The target is cytochrome b-c1 complex subunit 7 from Kluyveromyces lactis.

Target sequence: MPQTFTSIAKIGDYILRTPALAKVVVPIAHQFINLSGYRKMGLRFDDLIEEENELAQTALRRLPADESYARIYRIINAHQLSLSHHLLPKDKWTKPEDDIPYLTPYLLEAEAFVKEKEELDNLEVAK

Starting minibinder sequence: SLEKVLRHLASGDPSADSIVDFLREIRGSPALFALFHLFPDIPFIVDNPEAGEEYLRLARRAN

Predicted starting complex, target first:
């Protein structure tokens, strides 16, 4: 299984440790977020992570209850906006400081566990 | 569907329907979602040093 979230985080780390790359990539990333528009529906980026897989389900089970309720509220509200063909007024858009990658740490931990289990299984087979 | 992603970004279309279609295209492709995930994480790490350092520590641990 690919380690997609871990690999993405490592690429981000490399970019941020390379000043010439960071100088170019950071402004592009801000513009990408702004043009994508999910914040106009009151969403955080991690609200968009696909739920219908075991990795995501593992992460969601570990999410604290208050964060889980808030996540569900944001998703339901965005669904209602979509049905009514409306966006939030600008003062209610997700602020950059509130767009927290709250689910990604749990995804990274779940990927680390899967990788460790796979390495153990491979040692048993390699004999 | 990379084409649809690029069209949405280039148009700057503010409609709810266009945003939902864009998000559906991203979520339907693991490769596009991986790329799309990278861009929000970078500004967060830059703007929140303590939380950003923990995020990167978790990524390195999986190695």
């Amino acid at each position: 299984m690919p380690q997609t979230f871990t690999s993405i985080a490592k690429i981000g780390d490399y970019i941020l440790r390379t000043p010439a790359l960071a100088k170019v990539v950071v402004p592009i990333a801000h513009q990408f977020i702004n043009l994508s528009g999910y914040r106009k529906m009151g969403l955080r980026f991690d609200d968009l992570i696909e739920e219908e897989n075991e990795l995501a389900q593992t992460a969601l089970r570990r999410l604290p209850a208050d964060e889980s309720y808030a996540r569900i509220y944001r998703i339901i509200n965005a669904h209602q906006l979509s049905l009514s063909h409306h966006l939030l007024p600008k003062d209610k858009w997700t602020k950059p400081e509130d767009d927290i990658p709250y689910l990604t740490p749990y995804l990274l931990e779940a990927e680390a566990f899967v990788k460790e289990k796979e390495e153990l299984d491979n040692l048993e087979v390699a004999k | 569907s990379l084409e649809k992603v690029l069209r949405h970004l280039a148009s700057g279309d503010p409609s709810a329907d266009s945003i939902v279609d864009f998000l559906r295209e991203i979520r339907g492709s693991p490769a596009l979602f991986a790329l799309f995930h990278l861009f929000p994480d970078i500004p967060f790490i830059v703007d929140n040093p303590e939380a950003g350092e923990e995020y990167l520590r978790l990524a390195r641990r999986a190695n």

All structures, and all verdicts on whether a mutation strengthens, weakens or maintains binding, are computed rather than measured.

## Trial 1

A16T+F36E+L58F scores level with the starting design, which remains the running best. Binder T16 keeps alanine's contacts with the target's H85–L87 loop and adds a hydrogen bond to the H86 backbone. Glutamate at 36 retains target F45 but loses F32, and phenylalanine at 58 loses target L108. Small gains and losses may cancel.

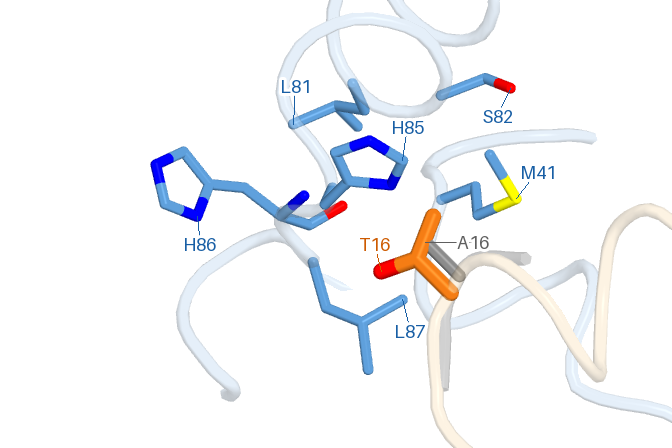
A16T, with the old side chain in gray, the new one in orange and target residues, including H85, H86 and L87, in blue. Only one of the repeated predictions is pictured each time, with dashes for its possible hydrogen bonds; the text goes by what most predictions agree on, which may be fewer bonds.

## Trial 2

L9F+F44W+N63Q makes no clear difference in silico and is not kept. Originally, binder L9 lies against target F32 and L35, F44 meets target I100 and P101, and N63 hydrogen-bonds to target K10. The mutant cannot be placed reliably on the target, so the tie says little about these larger side chains.

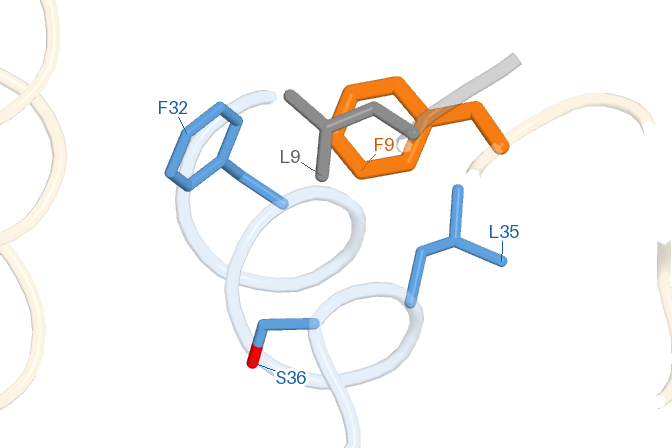
L9F beside target F32, L35 and S36.

## Trial 3

R27Y+F39I+I42Q+A59S also ties, leaving the starting design in place. The mutations remove the arginine that forms a salt bridge with target E50, shrink the side chain beside target F32, and put polar glutamine where isoleucine met target I15, L16 and V26. The mutant's placement is too uncertain to explain the result.

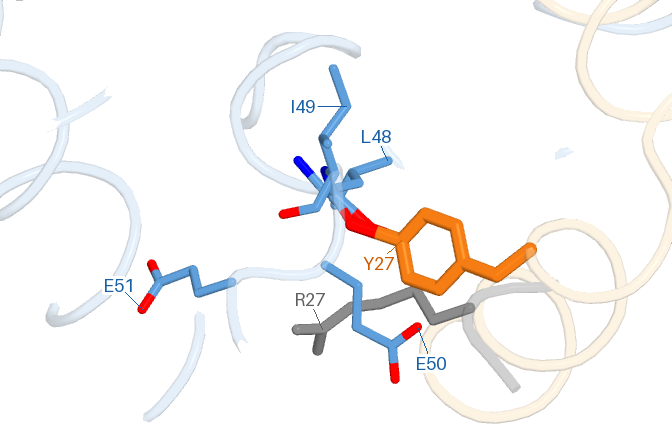
R27Y near target L48, I49 and E50.

## Trial 4

F33Y+H37I+L58E+R60K brings neither a predicted gain nor a loss and is set aside. Binder Y33 trades target F5 and I49 for M1 and a hydrogen bond to the E50 backbone. Isoleucine at 37 gives up the hydrogen bond to target T104 but adds nonpolar contact with I8. Glutamate at 58 replaces leucine's packing with a like charge near target E109, while lysine at 60 preserves the salt bridge to target D13.

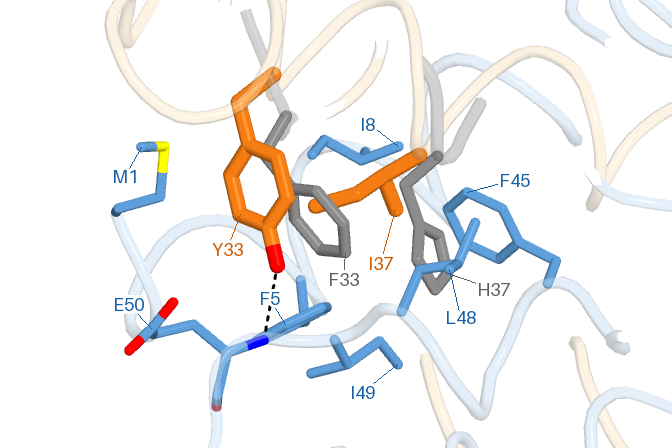
H37I and F33Y among target M1, F5, I8, F45 and E50.

## Trial 5

P40H+N48H+A51E outperforms the starting design in silico by a large margin and becomes the running best. Proline at 40, in binder helix 3, touched target I33 and F45. Histidine keeps these, reaches target P101, and hydrogen-bonds to the backbone and side chain of target D99, which proline cannot do for lack of a donor. Binder H48 only grazes target E97, and E51 makes no lasting contact. P40H is therefore the likeliest contributor, although it is not tested alone.

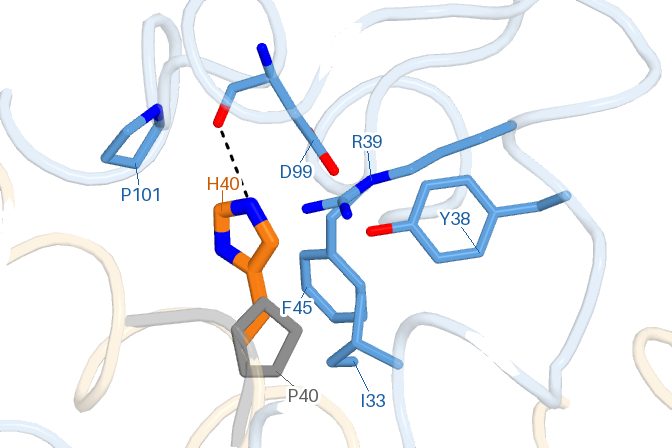
P40H with target I33, F45, D99 and P101.

## Trial 6

F33M+R61N+A62E matches the running best by the score and is not adopted. Methionine at 33 covers target F45, L48 and I49 as phenylalanine did, suggesting that a flexible nonpolar chain can stand in for the ring. In binder helix 4, position 61 loses its salt bridge to target E116, and 62 leaves target T6, A112 and K115, without evident net cost.

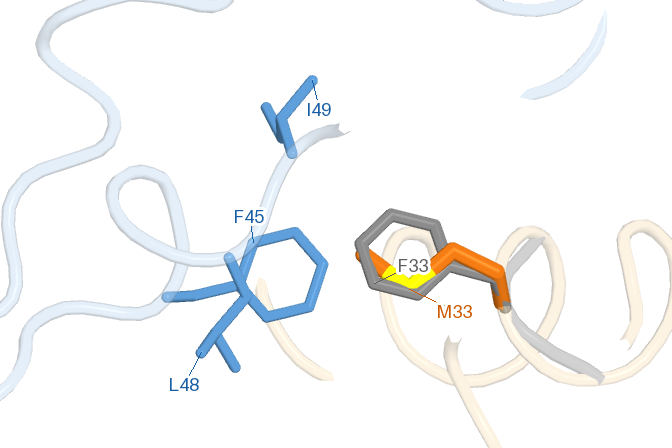
F33M against target F45, L48 and I49.

## Trial 7

V20W+F33Y+H37M+N63D produces a large predicted loss. Tryptophan at 20 extends beyond target M41 to A78, H79 and S82. Nearby, binder A16 loses target H86 and L87, and D17 no longer rests against target H85, so the bulky ring may displace this segment. Binder Y33 leaves its hydrophobic patch for target E50, and M37 loses target F45 and T104. A new salt bridge from binder D63 to target K10 does not rescue the combination.

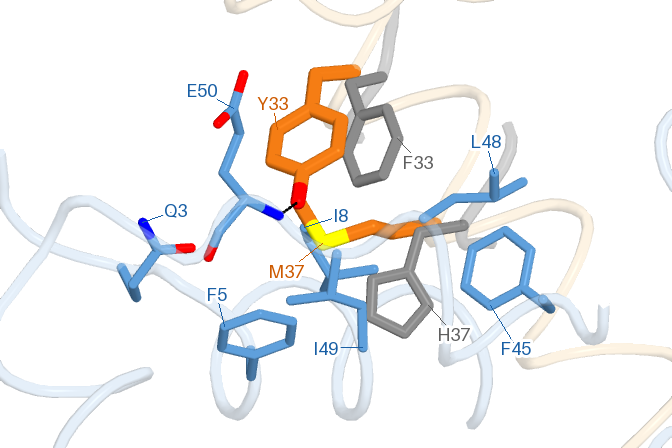
H37M and F33Y with target F5, I8, F45 and E50.

## Trial 8

With L23I+H40Y the score is essentially unchanged, and the running best stands. Isoleucine at 23 keeps target L48 but loses Y38. Tyrosine at 40 gives up target I33 and the hydrogen bond to the D99 side chain, yet retains the bond to its backbone. The side-chain bond thus appears dispensable.

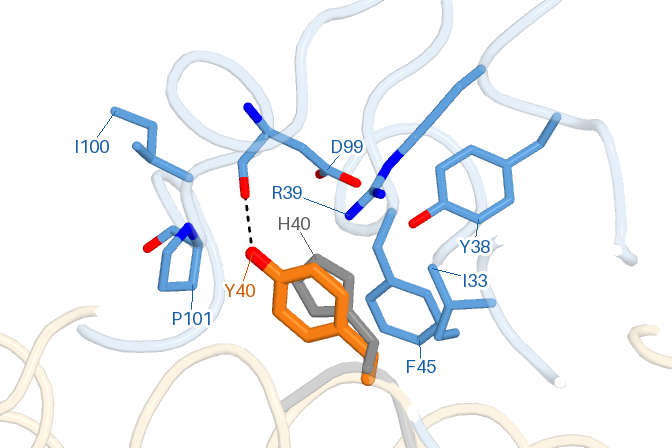
H40Y beside target I33, F45, D99 and P101.

## Trial 9

V20M+F44L is inferior to the running best by the score. Each position keeps its partner, target M41 for 20 and target P101 for 44, so the direct contacts do not explain the loss. As in trial 7, however, a larger residue at 20 coincides with binder A16 and D17 losing contacts along the target's H85–L87 loop.

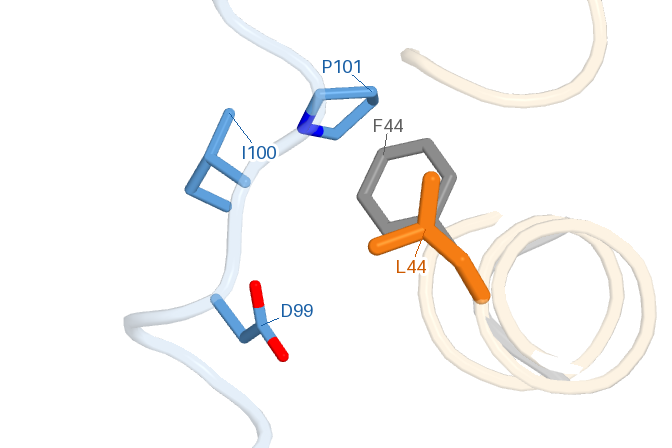
F44L next to target D99, I100 and P101.

## Trial 10

F33V+F36Y+D47Y+L58F underperforms heavily in silico. Valine at 33 seems too short to reach target F45, L48 and I49. Tyrosine at 36 gains a hydrogen bond to target S36 but loses L48. Binder Y47 hydrogen-bonds to target H30, and F58 keeps leucine's partners. The new polar bonds plausibly fail to repay the lost hydrophobic burial, though contacts with the target's H85–L87 loop also recede.

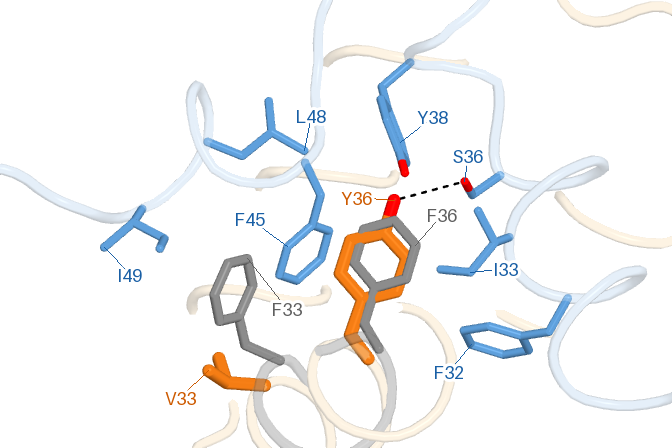
F36Y and F33V among target F32, S36, F45, L48 and I49.

## Trial 11

A16R+H37Y is far inferior by the score. The small alanine at 16 sat against target H85, H86 and L87, whereas arginine lies along target M41, A78, H79 and S82, and binder D17 loses its hydrogen bond to H85. Tyrosine at 37 reproduces histidine's contacts, including the bond to target T104. This points to A16R, without clearing H37Y.

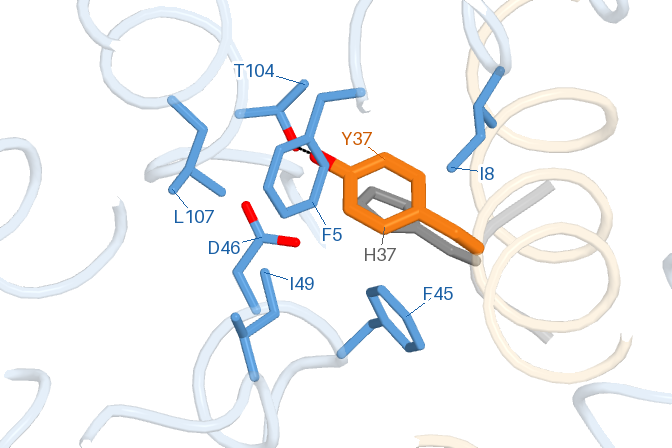
H37Y with target F5, I8, F45 and T104.

## Trial 12

D17H+H48N+A59N gives a large predicted loss. Aspartate at 17 hydrogen-bonded to target H85, which histidine only brushes, and neighboring binder A16 loses target H86. Asparagine at 59 meets target L108 instead of A9, while position 48 stays marginal. Disruption around target H85 is again a plausible cause, but A59N may contribute.

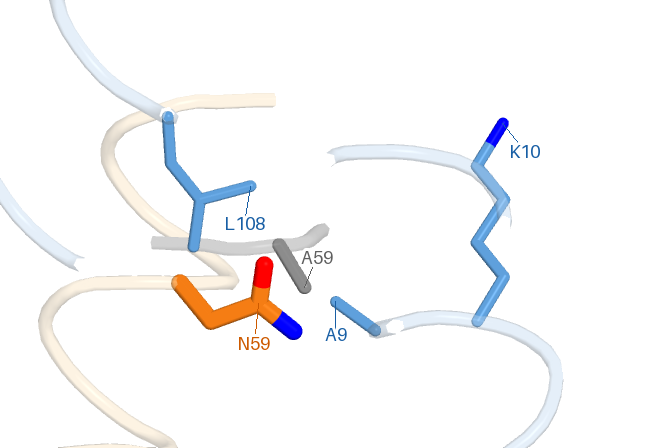
A59N near target A9, K10 and L108.

## Trial 13

F39L+P43A+V46A+H48N performs on a par with the running best and is not retained. Leucine at 39 holds target A29 and F32 but loses I28 and I33. Alanine at 43 keeps proline's partners, and alanine at 46 shifts from target L16 to V26. These helix 3 positions seem to tolerate smaller side chains, and the tie makes H48N an unlikely sole cause of the loss in trial 12.

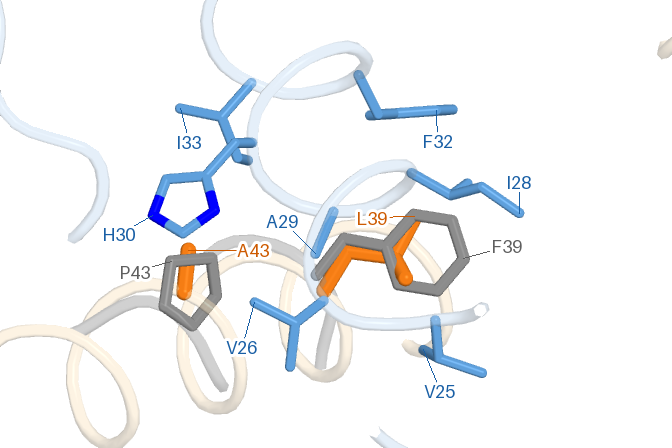
F39L and P43A beside target I28, A29, H30, F32 and I33.

## Trial 14

V20P+H40Y+P43A+R57E is superior by the score and becomes the running best. Compact proline at 20 keeps target M41 and adds S82. Binder A16 stays on the target's H85–L87 loop, although D17 loses its packing against H85. Tyrosine at 40 retains target F45 and the D99 backbone bond, alanine at 43 keeps only target H30, and position 57 remains off the interface.

H40Y and P43A each appeared in an earlier tie, so the gain may come from V20P, R57E or the combination.

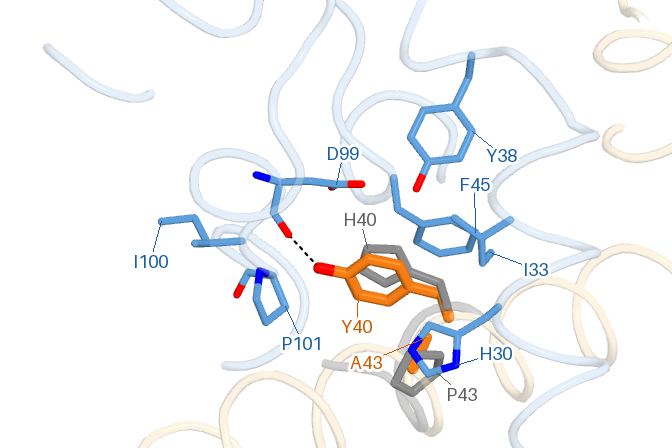
H40Y and P43A with target H30, F45 and D99.

## Trial 15

S15T+D21E yields a slight predicted gain and is carried forward. Threonine at 15 only skims target L87, as serine did, and neither acidic residue at 21 has a stable target partner. Binder H8 recovers a hydrogen bond to the backbone of target S36 that was lost in trial 14, so any benefit may be indirect.

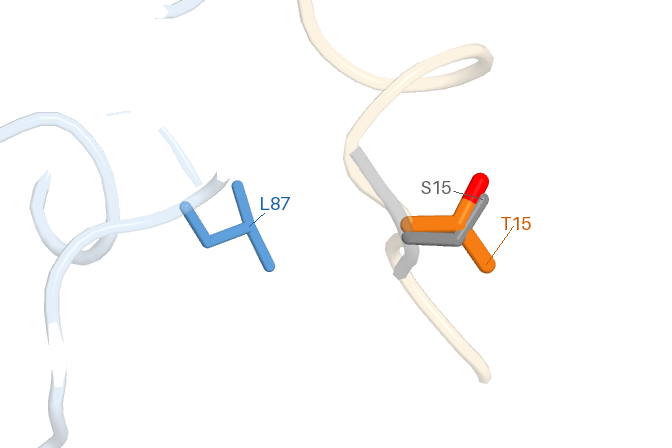
S15T near target L87.

## Trial 16

Y40H+V46A+H48D slightly underperforms the running best in silico. Histidine at 40 regains target I33, P101 and the bond to the D99 side chain. However, alanine at 46 loses valine's contacts with target L16 and H30, and aspartate at 48 leaves target E97, perhaps through charge repulsion. These losses may outweigh the restored contacts.

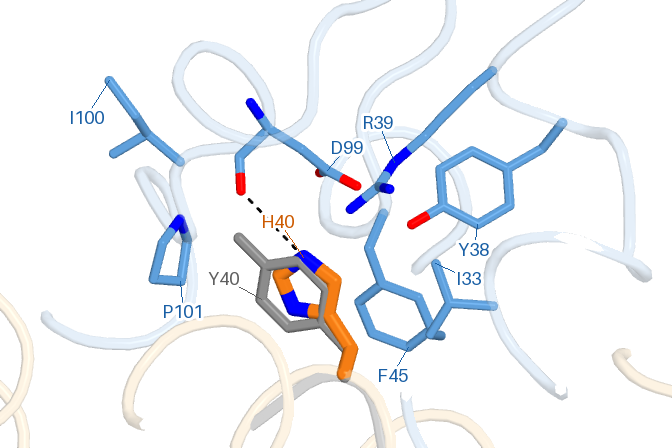
Y40H among target I33, F45, D99 and P101.

## Trial 17

F33L+F36I+H37Y+Y40F results in a large predicted loss. Leucine at 33 disengages from target F45, L48 and I49, and isoleucine at 36 keeps only target F32 and F45 from a much broader patch. Tyrosine at 37 adds target I49. Phenylalanine at 40 still touches target D99 but lacks the hydroxyl to bond with its backbone. Both reduced burial and the missing bond probably matter, though their shares cannot be separated.

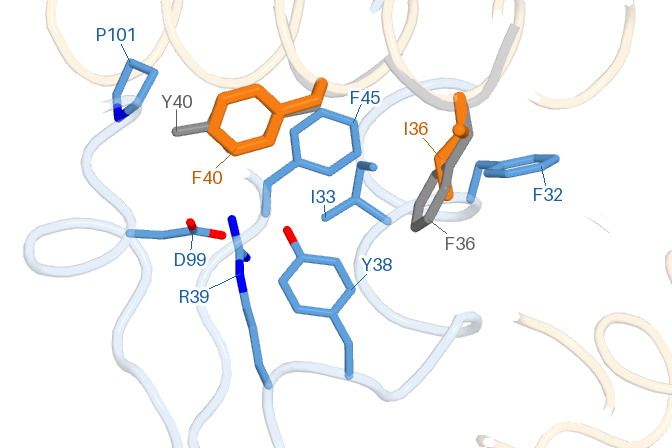
Y40F and F36I with target F32, I33, Y38, F45 and D99.

## Final design

The overall best is the design from trial 15, which is far superior to the start by the score and has a confidently predicted interface. It carries S15T+V20P+D21E+P40Y+P43A+N48H+A51E+R57E.

Final sequence: SLEKVLRHLASGDPTADSIPEFLREIRGSPALFALFHLFYDIAFIVDHPEEGEEYLELARRAN

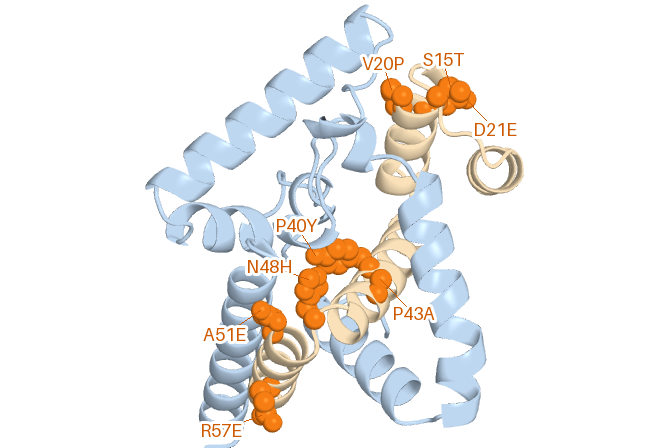
The final complex, with the target in pale blue, the binder in pale orange and side chains that differ from the start as orange spheres.

## What the target wants from a binder

Because every trial combines mutations, preferences at single positions are inferences. At binder position 40, the predictions favor a ring that lies against target F45 and donates a hydrogen bond to the D99 backbone, meaning tyrosine or histidine over proline or phenylalanine.

They also favor broad hydrophobic coverage of target F32, F45, L48 and I49, supplied by phenylalanine at binder 36 and phenylalanine or methionine at 33. Binder H37, L38, F39, I42 and V46 extend this surface over the target's N-terminal helical region. Valine or leucine at 33, tyrosine or isoleucine at 36, and tyrosine or methionine at 37 occur only in large predicted losses, although the early tie containing F36E shows that lost coverage is not always costly.

At the target's H85–L87 loop, the predictions favor a small residue at binder 16, a hydrogen-bonding aspartate at 17, and compact proline or valine at 20. They disfavor long or bulky side chains at these positions, which repeatedly accompany lost loop contacts and weaker predicted binding, even when new contacts form elsewhere.